Student: The target is a head decoration protein from Peptoniphilus: MDNLYAKVGEFKADNLINDIAITPVTKSAKIKKASALERGTILSVDAKGYYKKFNAAASGDAAEKPDCILADDVNNPDEDAFAVAYAKGMFNRKALIFDGELSAAAEEILREKGIFLKDNVEVK

The starting minibinder is: SSEEFLERLQQFVQRPIAILEFLLRVYQQRGESERIIRRLQRIIRILRKIRRGIAERIFELQQ

Structure prediction before any mutation:
Amino acid sequence: MDNLYAKVGEFKADNLINDIAITPVTKSAKIKKASALERGTILSVDAKGYYKKFNAAASGDAAEKPDCILADDVNNPDEDAFAVAYAKGMFNRKALIFDGELSAAAEEILREKGIFLKDNVEVK
Amino acid sequence: SSEEFLERLQQFVQRPIAILEFLLRVYQQRGESERIIRRLQRIIRILRKIRRGIAERIFELQQ
């Protein structure tokens, strides 16, 4: 009974939001069926307007631009889903989920949209 | 309009969510009691569900 603390310790801390000096602004994002995405995933948008996990390693004709950050988990095996994504705000760089390596150019695209990546302050 | 109202409502709900998410991080870093942390997590989950429902209604209006 007194070991409930250990079970809570297995629950991942929500470390996505860096600060609320800029209150996060949300928007709706359509996600194709058969997706499984976690809160904190950087999303790109395809030509048809569907959002998916950003792949920073894609190049050439397949190159992607980061657009927003998924606000809530999505698991939509049977139908397209509407998700909440952050369009603006201050987020912990280390909590973001995407494929590949996040370039300075990708960070600048996000900054131009009002999405600022910071490192959360650690207590010493 | 109905869309404008829902967008304002979503922003109104987003403000407390952001505050509670930030507070939860601070409390977890400080090692606050499991009971307080679980209570905050439940409140946040409920508010996130409401935010999702508002977003779905906004999307329906844009169709």

Tutor: All structures and binding effects here are computed predictions, not measurements.

Student: The first step is E34→K, in binder helix 2, where E34 has no steady target contact. Is predicted binding stronger or weaker?

Tutor: Neither; about equal. K34 finds no steady partner either, so charge here probably matters little. The starting design remains the parent.

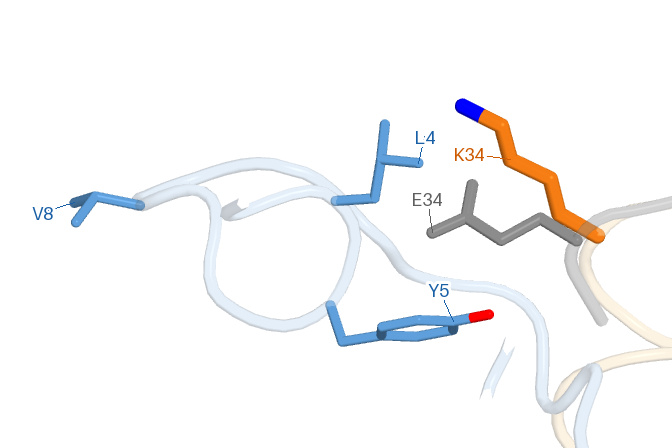
E34→K near target L4, Y5 and V8, with old side chains gray, new ones orange and target residues blue. These views use one predicted model apiece and draw its polar contacts as dashes; a bond that most other predictions lack is treated as absent in the text.

Student: I19→G replaces a helix 1 residue that grazes target I20. Is that a predicted gain, loss or neutral change?

Tutor: Neutral. G19 still grazes I20, suggesting the side chain adds little. The parent stays.

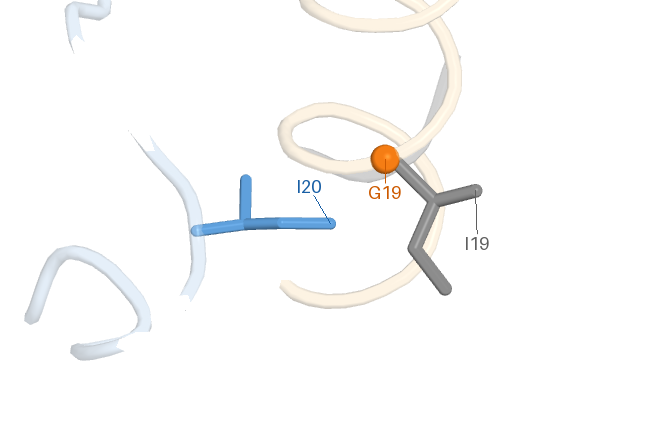
I19→G beside target I20.

Student: Consider R25→Y + R51→D + E56→D. R25 hydrogen-bonds to the target backbone at I17 and N18. R51 salt-bridges target D72 and packs against V84, near R39. E56 brushes target F82. Would the modelled binder be poorer?

Tutor: Yes, far poorer, with no reliable placement on the target. D51 may repel D72, and tyrosine may miss arginine's backbone bonds, but neither is tested alone.

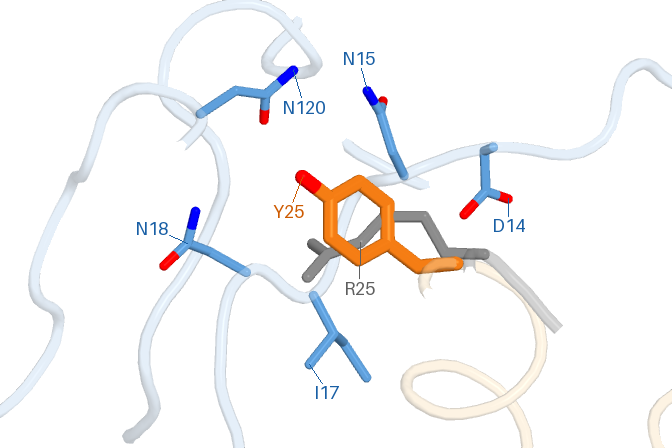
R25→Y with target N15, I17 and N18.

Student: And E56→D alone, at that light F82 contact: stronger or weaker in the prediction?

Tutor: Stronger, and it becomes the parent. D56 still only brushes F82, but binder I58 now packs against F82, and F59 against target D80 and A81. Perhaps the helix end settles closer. This also points to the other substitutions for the previous loss.

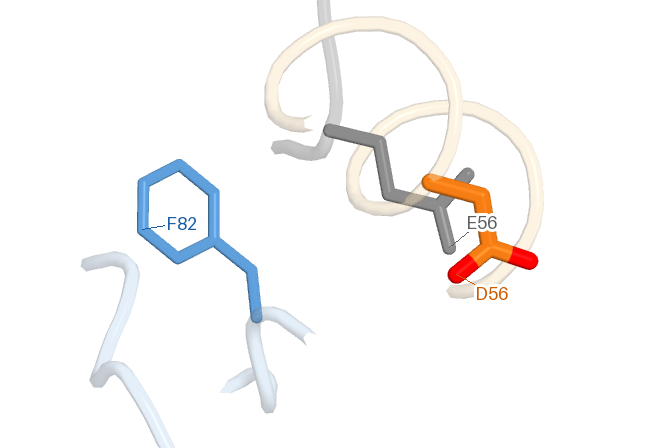
E56→D beside target F82.

Student: Next is Q10→W + R25→I + E34→S. Q10 skims target T26 and V84, and E34 has no steady partner. R25 touches target N15 and bonds to N120 and the I17 and N18 backbone. Predicted gain, loss or neutral?

Tutor: A large loss, leaving the binding position uncertain. Isoleucine's side chain cannot hydrogen-bond, though bulky W10 could also be responsible.

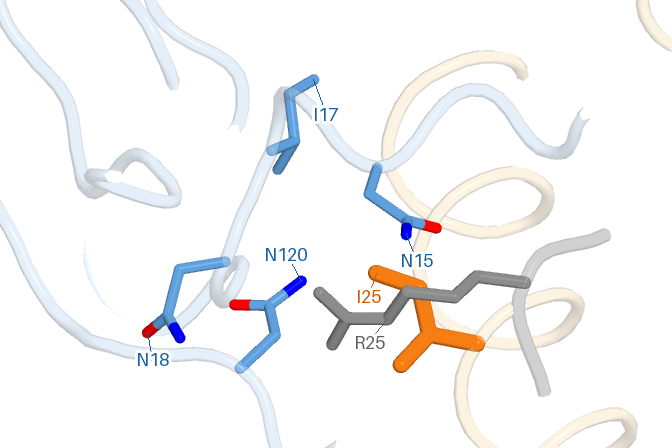
R25→I with target N15, I17, N18 and N120.

Student: Suppose we have E21→Y + R25→L + R48→Y. Besides R25's bonds, this involves E21's salt bridge to target R39, and R48, which bridges to target D14 and lies against R39. Is a poorer binder expected?

Tutor: Yes, much poorer. Y21 packs against target F11, D14 and I17, and Y48 touches F11 and bonds to R39, but L25 only grazes D14 and I17. The new packing apparently cannot replace the lost salt bridges and R25 bonds.

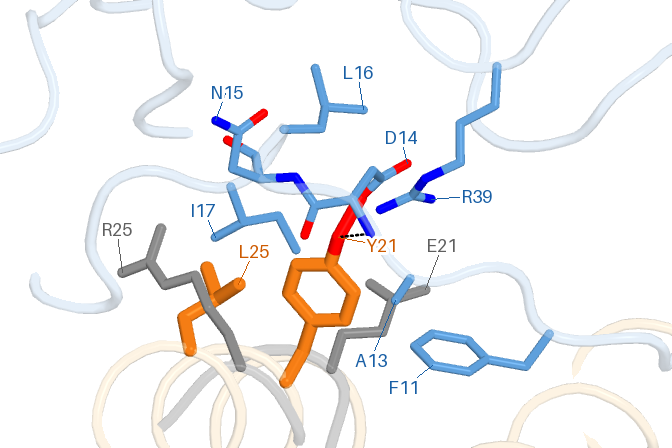
E21→Y + R25→L with target F11, D14, I17 and R39.

Student: What about R25→N + Q28→L + R38→I? Of these, only R25 holds the target steadily, around N15 to N18 and at N120. Stronger or weaker, as modelled?

Tutor: Weaker. N25 keeps the N15 contact and I17 bond, but loses N18 and N120. L28 finds no partner, while I38 reaches target L4. A shorter polar side chain may do only part of arginine's job. The parent still carries just E56→D.

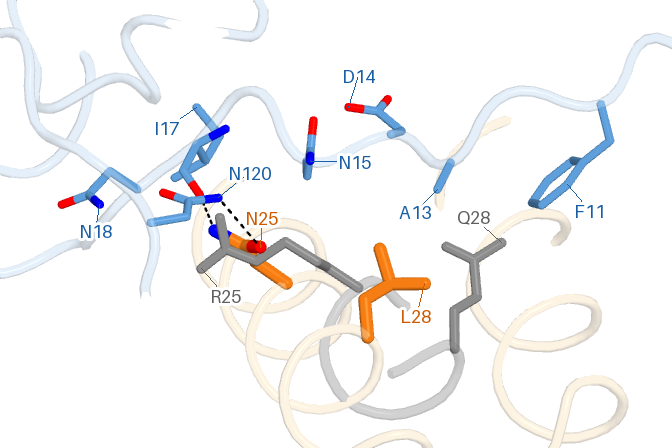
R25→N + Q28→L with target N15, I17, N18 and N120.

Student: In helix 1, take Q14→E + A18→V + Q29→K. Q14 rests on target T26, A18 on P24, and Q29 has no steady contact. How would you label the prediction?

Tutor: A gain, and the new parent. E14 packs against target T23, T26 and Y86, accepting a hydrogen bond from Y86. V18 meets target I17 and I20, while K29 has no steady partner. The added bond and hydrophobic packing plausibly help, though the credit belongs to the set.

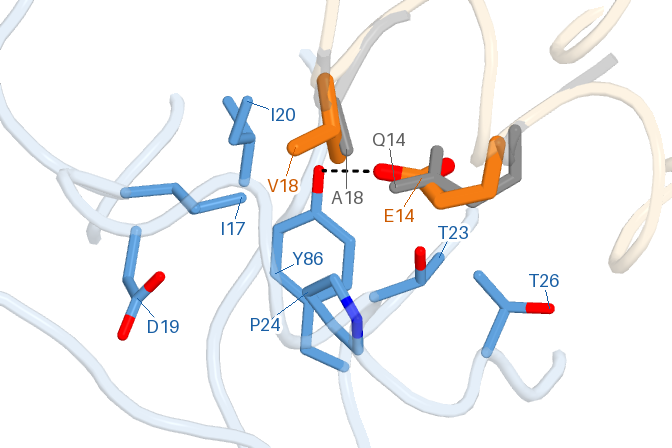
Q14→E + A18→V with target I17, I20, T26 and Y86.

Student: Now Q11→Y + R45→M + F59→W. Q11 packs against target V25 and hydrogen-bonds to P24 and T26. R45 lacks a steady contact, and F59 lies against target K30, D80, A81 and F82. Would predicted binding suffer?

Tutor: Yes, greatly, and no dependable complex emerges. Tyrosine may disrupt Q11's bonds, but this step cannot separate the substitutions.

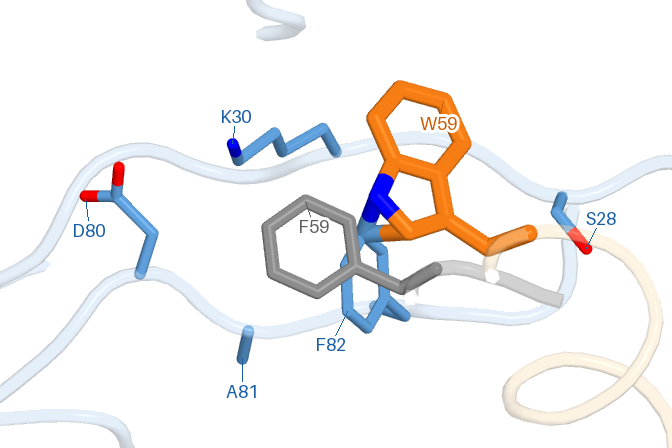
F59→W with target K30, D80, A81 and F82.

Student: Then R42→A + R45→M + F59→W, on the same parent? Neither arginine touches the target steadily, and F59 sits on that F82 patch. Stronger or weaker?

Tutor: Stronger in the prediction, so this becomes the parent. A42 packs against target L4 and V8, M45 against V8 and F11, and W59 keeps the same partners. Nonpolar side chains seem to suit this hydrophobic face. The previous loss therefore probably reflects gaining Y11, keeping R42, or both.

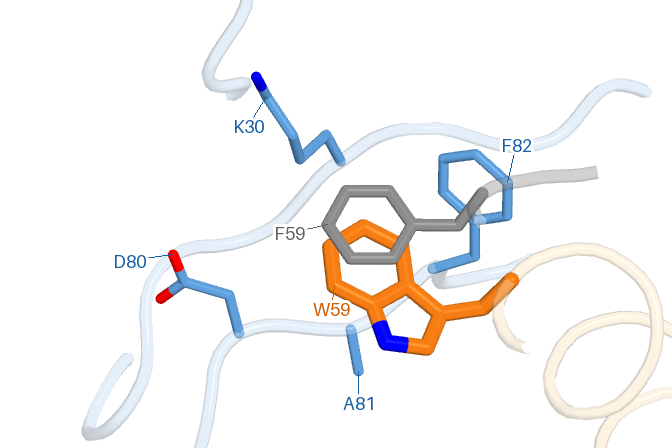
F59→W with target K30, D80, A81 and F82.

Student: Take R25→Q + R48→N + R52→Y. R25 bonds to target I17 and N18, R48 touches target F11 near R39, and R52 salt-bridges D72. Predicted gain, loss or neutral?

Tutor: A large loss, with no trustworthy binding position. Removing these arginines probably costs both hydrogen bonds and attraction to D72, in unknown shares.

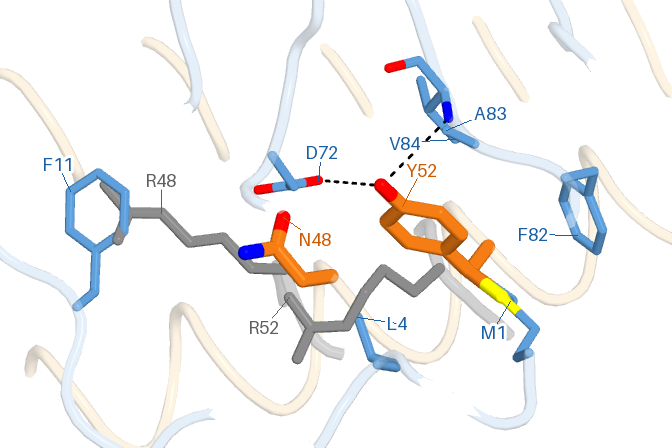
R48→N + R52→Y with target F11, D72 and F82.

Student: Suppose K29→L were present. In this parent, K29 bonds to the backbone of target V123. Would the modelled binder be poorer?

Tutor: Yes, poorer. L29 has no steady contact, and R25's bonds to I17 and N18 vanish too. Lysine may help hold this end of helix 1 in place, so it stays.

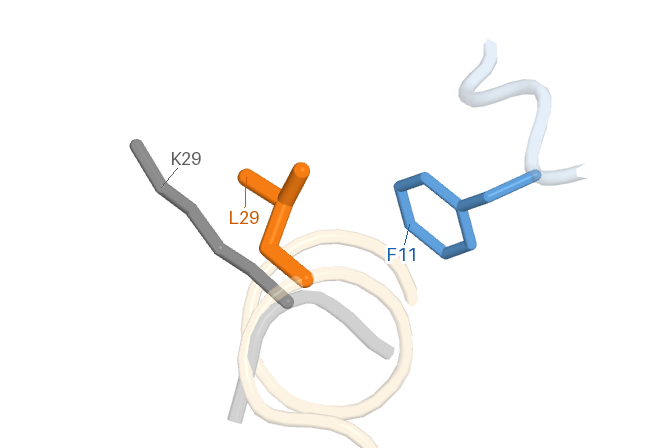
K29→L with target F11, the old binder overlaid on the new pose.

Student: R51→K keeps the charge. R51, near target R39, bridges to D72, packs against V84, and bonds to Y86 and the A71 backbone. Stronger or weaker, by prediction?

Tutor: Weaker. K51 retains D72 and V84 but loses the bonds to A71 and Y86. Arginine's branched tip can engage several partners at once, so charge alone seems insufficient. R51 stays.

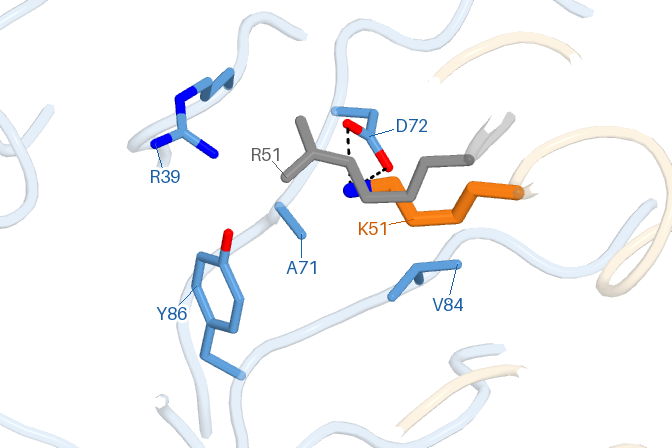
R51→K with target A71, D72, V84 and Y86.

Student: R38→Q changes a residue that skims target Y5 and V8. Which label does the prediction earn?

Tutor: Neutral. Q38 packs against V8 while binder M45 loses that contact, perhaps an even trade. The parent is unchanged.

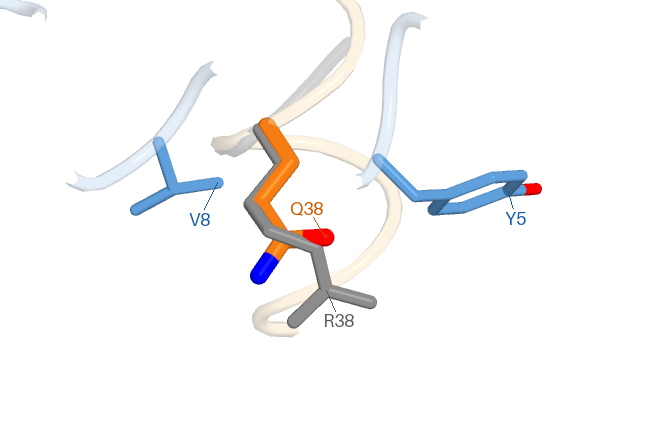
R38→Q with target Y5 and V8.

Student: V26, in helix 1, has no steady target contact. Would V26→Y make a poorer predicted binder?

Tutor: No, a better one, and it becomes the parent. Y26 has no steady contact either, so the cause is unclear. Binder F22 gains packing against target I17, N18 and D19, hinting at an indirect effect.

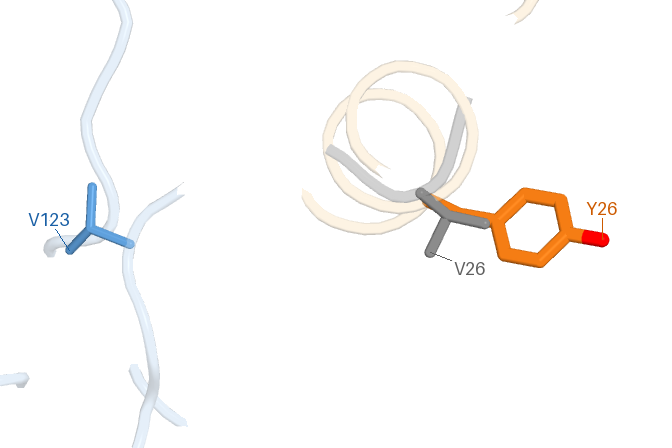
V26→Y near target V123.

Student: I46→T alters a helix 2 residue that brushes target L4. Is computed binding stronger or weaker?

Tutor: Neither; about equal. T46 loses that touch, and some neighbouring packing on target L4, Y5 and K7 goes too, apparently at little cost. The parent keeps I46.

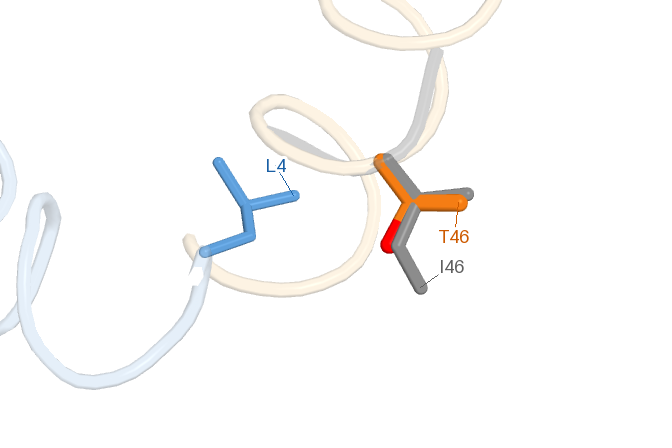
I46→T beside target L4.

Student: Which design is best overall?

Tutor: The one carrying Q14→E + A18→V + V26→Y + Q29→K + R42→A + R45→M + E56→D + F59→W. It is predicted to bind far better than the start, with a confidently modelled interface: SSEEFLERLQQFVERPIVILEFLLRYYQKRGESERIIRRLQAIIMILRKIRRGIADRIWELQQ

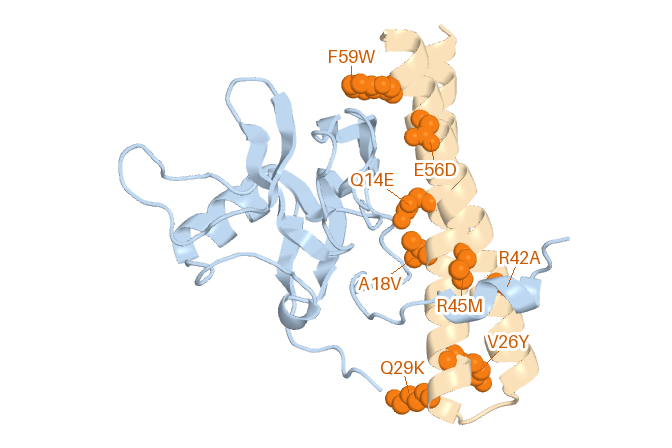
The final complex, with target pale blue, binder pale orange and changed side chains as orange spheres.

Student: What does this target want from a binder?

Tutor: On helix 1, the predictions favor hydrogen-bonding Q11 and E14 toward target T26 and Y86, hydrophobic V18 and F22 against the target's I17 to I20 loop, and acidic E21 facing target R39. R25 bonds to that loop's backbone, and K29 lies by the target's C-terminus.

On helix 2, they favor nonpolar A42 and M45 against target L4, V8 and F11, arginine at 51 for target A71, D72 and Y86, and an aromatic residue at 59 beside target F82. D56 and Y26 each help, probably indirectly, while the substitutions tried at 19, 34, 38 and 46 matter little.

They argue against lysine at 51 and leucine at 29. Replacing R25 or R48 also looks risky: every such variant has weaker predicted binding, although each carries other substitutions too.